Biochemist: How does a nanobody grip a site where greasy side chains, which favor burial, sit among acidic ones, which favor water? The target is an iron-sulfur cluster assembly protein from Candidatus Midichloriaceae.

Target: MDLKDFIPQNSGEIFKDFTKEQISSINKIDNIRDKVIAILKLIYDPEISVNIWDLGLIYNIDISKKNIINIKMTLTSPTCPVADAIPQEIKTKIKSIITEAKEVNVELVWKPKWDKSMMTEEAKFILDLF

Starting nanobody: QVQLVESGGGLVQAGGSLRLSCAASERSDNIYPMGWFRQAPGKEREFVAAINRSGDRTDYADSVKGRFTISRDNNKNTISLQMNSLKPEDTAVYYCAAAVMVYDGGQPIFIIHWGQGTQVTVSS

Folding the sequences together gives this model.
Amino acid sequence: MDLKDFIPQNSGEIFKDFTKEQISSINKIDNIRDKVIAILKLIYDPEISVNIWDLGLIYNIDISKKNIINIKMTLTSPTCPVADAIPQEIKTKIKSIITEAKEVNVELVWKPKWDKSMMTEEAKFILDLF
Amino acid sequence: QVQLVESGGGLVQAGGSLRLSCAASERSDNIYPMGWFRQAPGKEREFVAAINRSGDRTDYADSVKGRFTISRDNNKNTISLQMNSLKPEDTAVYYCAAAVMVYDGGQPIFIIHWGQGTQVTVSS
């Protein structure tokens, strides 16, 4: 059994295209790091329905002087049926929106183990987990 | 679209009290927890207090526990924050927040709707 067996029938709709308004707002941002963060705030965990930045899934963003973007991230569970889809969605959205990015690399890591204390206060508020 | 209208901010001396209010523009079954965040000059916005949809569960930031009380009107989407024993470090813009479920291409997601903010200034 592999991850494709658990992808919902409407999986193409899980990671919808950003609206023209969302893309315009991202393009008004002055620096690449803040553009990346804005993009991550628009990518939602398909099971929790909260964006992956506020869930605390992004452990590191490193951007070289040559605009090579390296992201280390995790998932809320290593058994997530769409685990590979989230890193690919990040790559696809960053490459399509941040045209000055020369390369985008997303590494899935499992240490430190994700835990709900890593969520932002916004995510804890949404999920009623204070 | 939900709009949040805050009131009750102002200037008060240390040790004093203020009561903030926030009303959602429409009653909606897709409004979940409501609460308050605050932002002092030069700092990031921080959580203050939250109350769940039914009003029977409340949560507070450690810095305000025992001094602030959040409440919710059972008949309306209105919350209040009673702020007692105010300190100069409570000086901030206070933002009402509501977690709202919306549909993005058929998938439910949660977003936070924010009020415009109300200034609370505590003089020493």
């Amino acid at each position: 059994m592999d991850l494709k067996d658990f992808i919902p029938q409407n999986s193409g709709e899980i990671f919808k295209d950003f609206t023209k308004e969302q893309i315009s707002s991202i393009n008004k941002i002055d620096n690449i790091r803040d553009k990346v963060i804005a993009i991550l705030k628009l990518i939602y965990d398909p099971e929790i329905s909260v964006n992956i930045w506020d869930l605390g899934l992004i452990y590191n963003i490193d951007i070289s002087k040559k605009n090579i973007i390296n992201i280390k991230m995790t998932l809320t569970s290593p058994t997530c049926p769409v685990a590979d889809a989230i890193p690919q969605e990040i790559k696809t959205k960053i490459k399509s929106i941040i045209t000055e990015a020369k390369e985008v690399n997303v590494e899935l890591v499992w240490k430190p183990k994700w835990d709900k204390s890593m969520m932002t206060e916004e995510a804890k508020f949404i999920l009623d987990l204070f | 679209q939900v709009q949040l209208v805050e009131s009750g901010g102002g200037l008060v001396q240390a040790g004093g009290s203020l009561r903030l209010s926030c009303a959602a523009s429409e009653r909606s079954d897709n409004i979940y927890p409501m609460g308050w965040f605050r932002q002092a000059p030069g700092k990031e916005r921080e959580f203050v207090a939250a109350i769940n949809r039914s009003g029977d569960r409340t949560d507070y930031a450690d810095s305000v526990k025992g001094r602030f009380t959040i409440s919710r009107d059972n008949n309306k989407n209105t919350i209040s924050l009673q702020m007692n024993s105010l300190k100069p470090e409570d000086t901030a813009v206070y933002y009402c927040a509501a977690a709202v479920m919306v549909y993005d291409g058929g998938q439910p997601i949660f977003i936070i709707h924010w009020g415009q903010g109300t200034q609370v200034t505590v003089s020493s």

Structural biologist: Every structure and outcome here is computed, not measured. Numbering runs sequentially along each chain, with no antibody scheme. The target offers a helix bearing E121, E122, F125 and I126, plus loops carrying Y44, S49, D128 and F130. All swaps are in the nanobody, each variant built on the incumbent, the best design so far.

Biochemist: Take R57Y, A99M and I112N. R57 in CDR2 grazes the target's D128 and F130. In CDR3, A99 rests on I126, and I112 on E122, F125 and I126.

Structural biologist: The variant ranks far lower, with no reliable pose. Polar asparagine may suit that greasy helix face poorly, or methionine may crowd it.

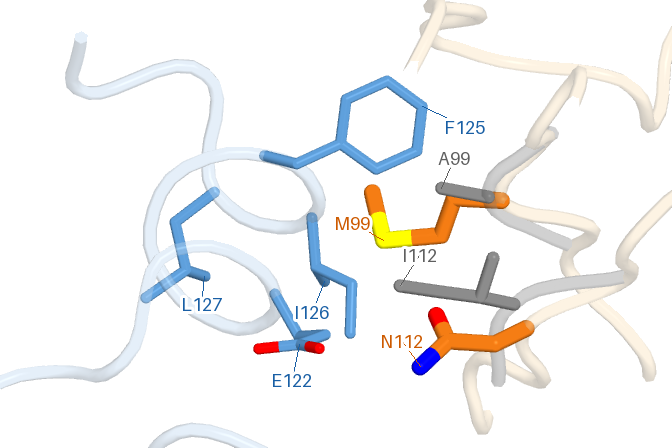
A99M and I112N overlaid on the earlier pose near E122, F125, I126 and L127, with old side chains gray, new ones orange and target residues blue. Only one of the repeated predictions is pictured each time, with dashes for its possible hydrogen bonds; the text counts only contacts that most of the models share.

Biochemist: What about A97D, G105Y and F110L in CDR3? A97 meets F125 and G105 brushes K16. F110 contacts S49 and I126, hydrogen-bonding to S49 backbone to backbone.

Structural biologist: Far lower too, and the placement is uncertain. Burying aspartate against an aromatic ring is a plausible cost, though nothing isolates it.

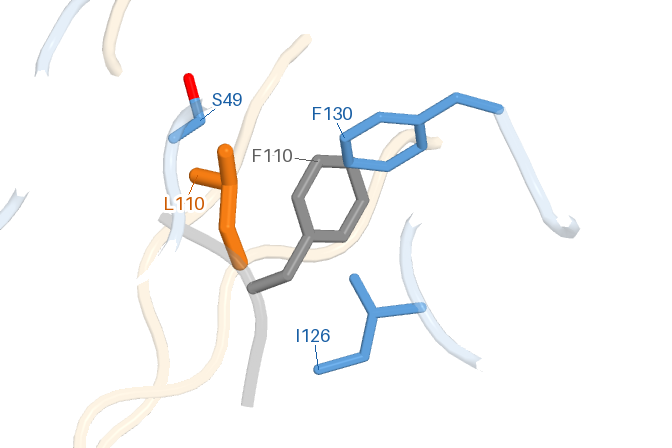
F110L with the target's S49, I126 and F130.

Biochemist: And I109Q with I111K? In CDR3, I109 leans on Y44, which I111 only skims.

Structural biologist: The ranking holds about level, so the incumbent stays. Both new residues lie against Y44, and the nanobody's P108 settles against S49. Their methylene groups probably stand in for isoleucine.

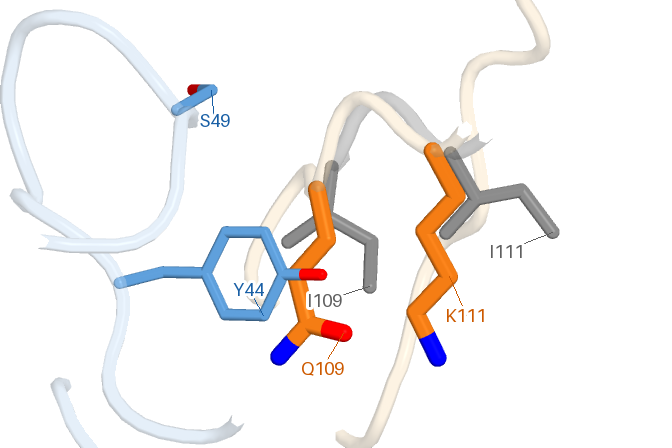
I109Q and I111K beside the target's Y44 and S49.

Biochemist: Suppose R57I, at the fringe of D128 and F130, joins A97T, against F125.

Structural biologist: That ranks far lower and yields no trustworthy complex. Branched threonine may crowd F125, while isoleucine removes a positive charge near D128. Either could matter.

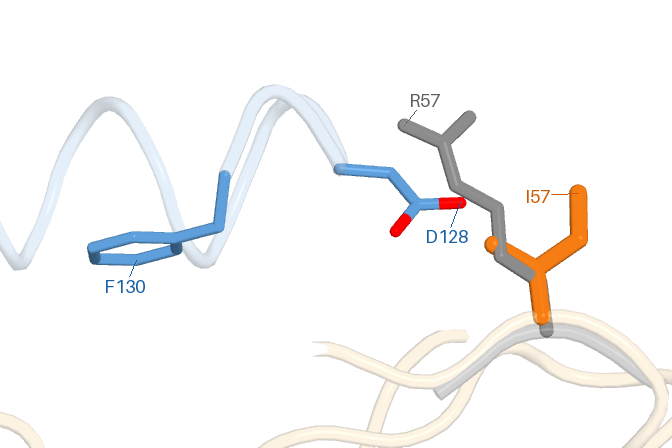
R57I overlaid on the earlier pose near the target's D128 and F130.

Biochemist: How about G35I and A97F? G35 in CDR1 just reaches F125, the ring that A97 touches.

Structural biologist: Again far lower, without a dependable pose. I infer that these small residues leave a hollow for F125, which bulk would fill.

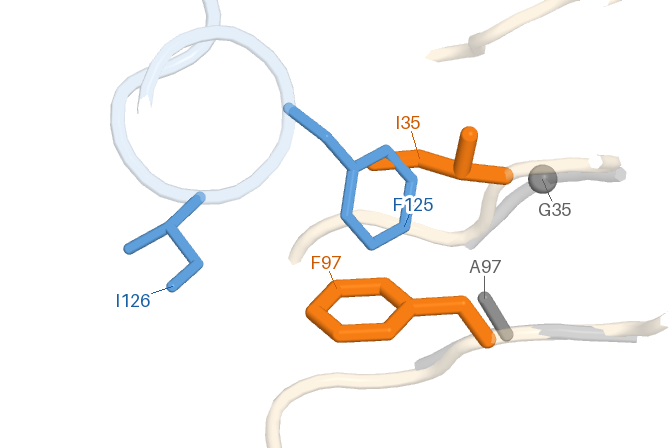
A97F and G35I overlaid on the earlier pose near the target's F125 and I126.

Biochemist: Consider P33S, T58Y and M101K. P33 in CDR1 sits against F125, while T58 in CDR2 and M101 in CDR3 have no lasting target contact.

Structural biologist: This ranks higher and becomes the incumbent. S33 hydrogen-bonds to the F125 backbone and touches F125 and F130. Y58 grazes F130, and K101 has no steady partner. The nanobody's A50 now meets F130, while R57 gains a salt bridge to D128 and a hydrogen bond to the F130 backbone. Serine, unlike proline, can donate hydrogen bonds and may help seat this end of the target, but the swaps share the credit.

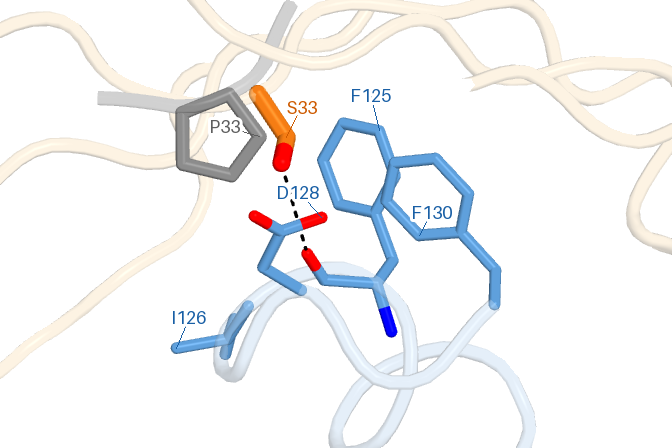
P33S with the target's F125, I126, D128 and F130.

Biochemist: What do G35R and I112P do? G35 borders F125, and I112 covers E122, F125 and I126.

Structural biologist: They rank far lower, leaving the binding mode unresolved. Arginine probably lacks room, and proline could distort the CDR3 backbone.

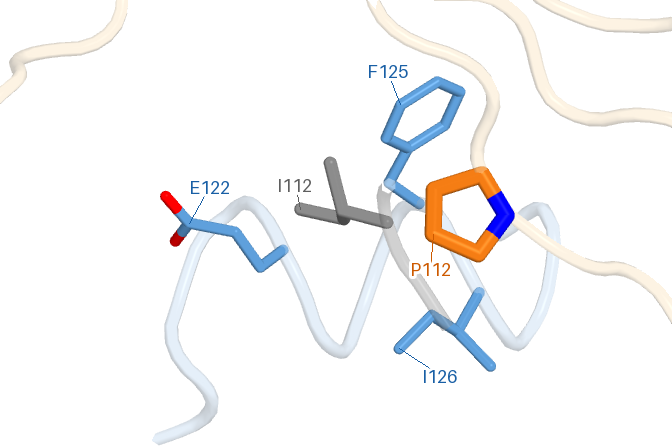
I112P with the target's E122, F125 and I126.

Biochemist: And F110K with I111K? In this incumbent, F110 bonds to the S49 backbone and touches I126, while I111 lies on Y44.

Structural biologist: The pair ranks higher and is carried forward. K110 keeps the backbone bond, which needs no aromatic ring, and rests against S49. K111 only brushes Y44 and I126. The nanobody's S33 trades its F125 backbone bond for one to D128, and A99 loses I126. Positive charge may suit this acidic site, though neither lysine forms a salt bridge.

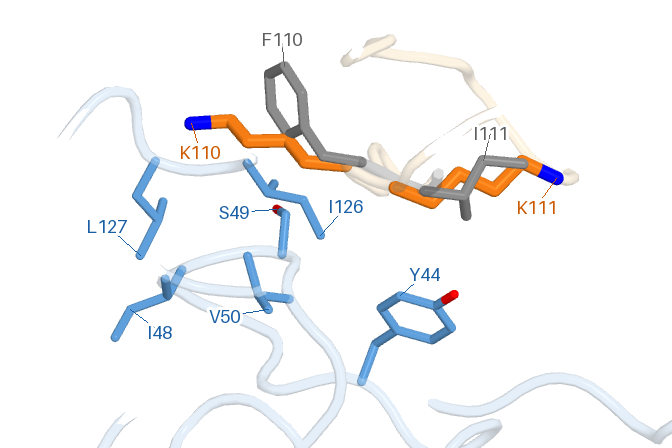
F110K and I111K among the target's Y44, I48, S49, V50, I126 and L127.

Biochemist: Take Y32F and Y58N. Y32 in CDR1 hydrogen-bonds to the I126 backbone, and Y58 skims F130.

Structural biologist: The rank is essentially unchanged, so neither is kept. F32, lacking the hydroxyl, has no steady contact. N58 still skims F130, and the nanobody's K110 reaches I126. The tyrosine's bond looks dispensable.

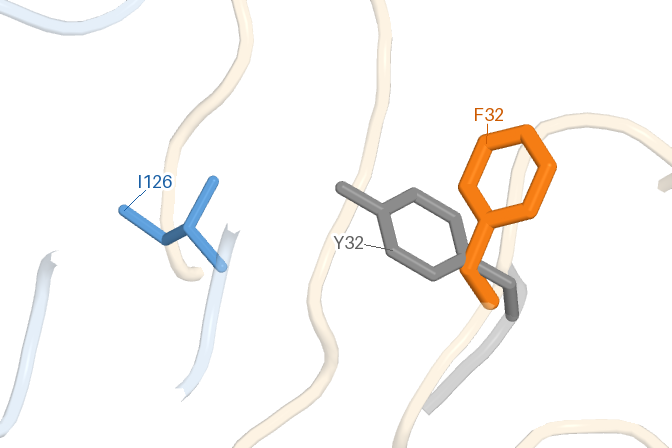
Y32F beside the target's I126.

Biochemist: What of Y58F and A98V? Y58 is at the edge of F130, and A98 in CDR3 at the edge of F125.

Structural biologist: Roughly a tie, and the incumbent stands. Both contacts remain glancing, which may explain the tolerance. The nanobody's N52 picks up F130 and K110 picks up I126, while S33 loses its D128 bond.

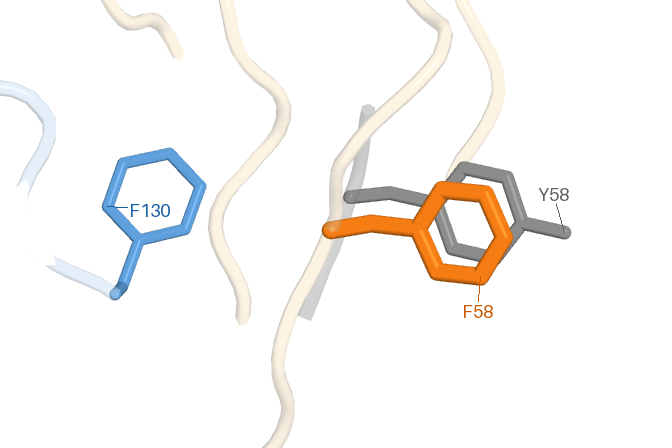
Y58F beside the target's F130.

Biochemist: And Y32Q with K111I? Y32 has its bond to I126, while K111 lightly contacts Y44 and I126.

Structural biologist: It ranks alongside the incumbent without displacing it. Q32 finds no stable partner, I111 returns to Y44, and K110 touches I126. This hints that F110K mattered more than I111K earlier, though Y32Q clouds the comparison.

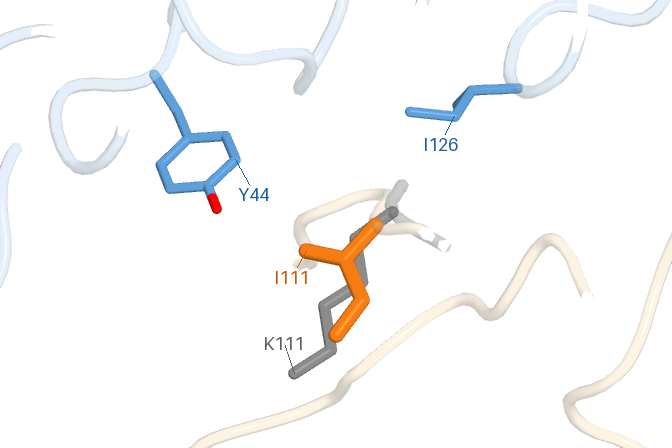
K111I with the target's Y44 and I126.

Biochemist: Suppose Y32R joins R57K. Y32 bonds to the I126 backbone. R57 salt-bridges D128 and bonds to the backbones of D128 and F130.

Structural biologist: That ranks higher, giving a new incumbent. R32 takes over the salt bridge to D128, while K57 keeps the D128 backbone bond and lies against F130. Dividing the work between two loops may hold this stretch better, but neither swap is tested alone.

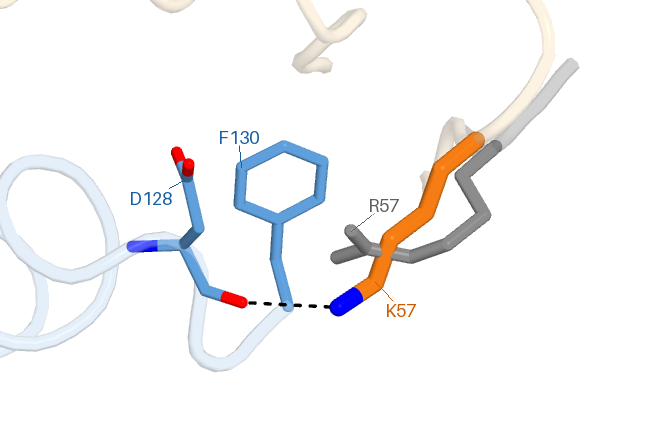
R57K with the target's D128 and F130.

Biochemist: How about R32K and D59G? R32 pairs with D128, and D59 in CDR2 rests against F130.

Structural biologist: The rank scarcely moves, and the incumbent remains. K32 has no steady contact, G59 hardly reaches F130, and the nanobody's framework F47 gains contact with that ring. Either the salt bridge is not essential, or removing an acid near D128 offsets its loss.

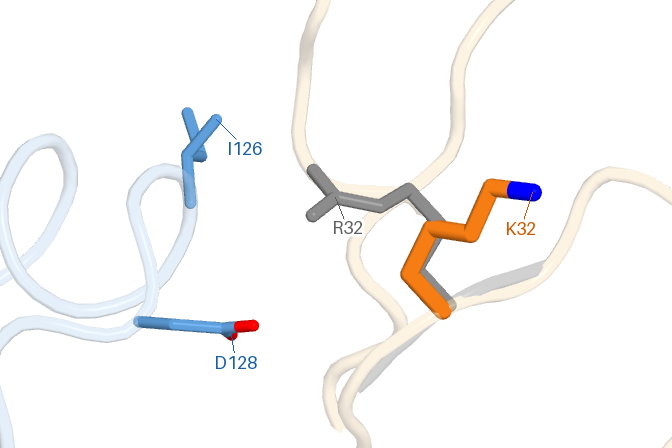
R32K near the target's I126 and D128.

Biochemist: What about S33I and I112L? S33 bonds to D128 and touches F130, while I112 spans E122, F125 and I126.

Structural biologist: It ranks far lower. I33 contacts F125, D128 and F130 without the hydrogen bond, and L112 keeps the same partners. The nanobody's A97 loses F125, although F47 gains it and K57 salt-bridges D128. An earlier variant lost the S33 bond without penalty, so I suspect altered fit around F125, from either swap.

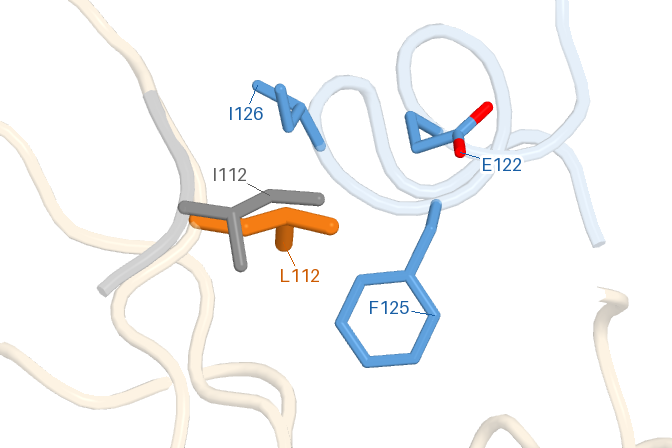
I112L against the target's E122, F125 and I126.

Biochemist: And S33W with A97R? S33 engages D128 and F130, and A97 adjoins F125.

Structural biologist: Far lower, with no credible pose emerging. Both large side chains probably compete for the space F125 needs.

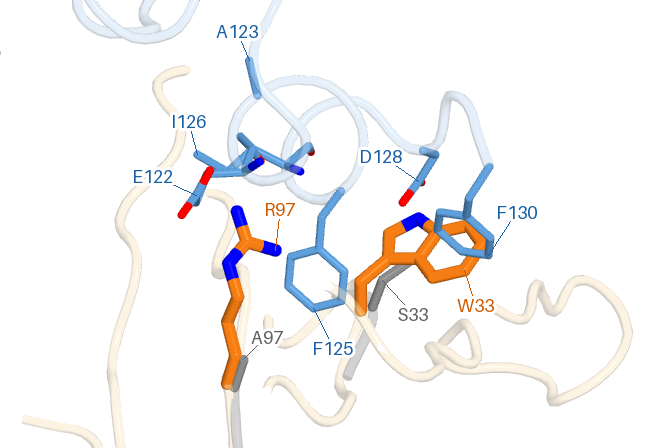
S33W and A97R overlaid on the earlier pose near the target's E122, A123, F125, I126, D128 and F130.

Biochemist: Which design comes out best overall?

Structural biologist: The incumbent carrying Y32R, P33S, R57K, T58Y, M101K, F110K and I111K. It ranks far higher than the start, with a confidently predicted interface.

Final nanobody: QVQLVESGGGLVQAGGSLRLSCAASERSDNIRSMGWFRQAPGKEREFVAAINRSGDKYDYADSVKGRFTISRDNNKNTISLQMNSLKPEDTAVYYCAAAVKVYDGGQPIKKIHWGQGTQVTVSS

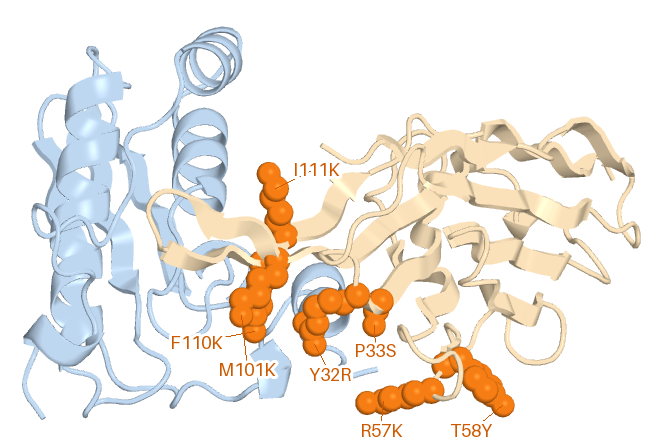
The whole final complex, with the target pale blue, the nanobody pale orange and side chains that differ from the start as orange spheres.

Biochemist: So what does this target want from a binder?

Structural biologist: The predictions favor a roomy, nonpolar cradle for the target's F125, formed by the nanobody's F37, A50, A97 and A99, with G35 left small and I112 across the helix. They favor small, polar S33 and basic residues at 32 and 57 around the target's D128 and F130. Backbone bonds anchor the nanobody's F47 to E121, and P108 and K110 to S49, with lysine suiting position 110. Positions 58, 109 and 111 tolerate polar or greasy side chains.

They argue against bulk at 33 or 35, bulk or charge at 97, and replacing I112, even with leucine. Those swaps always come with others, so each warning is an inference.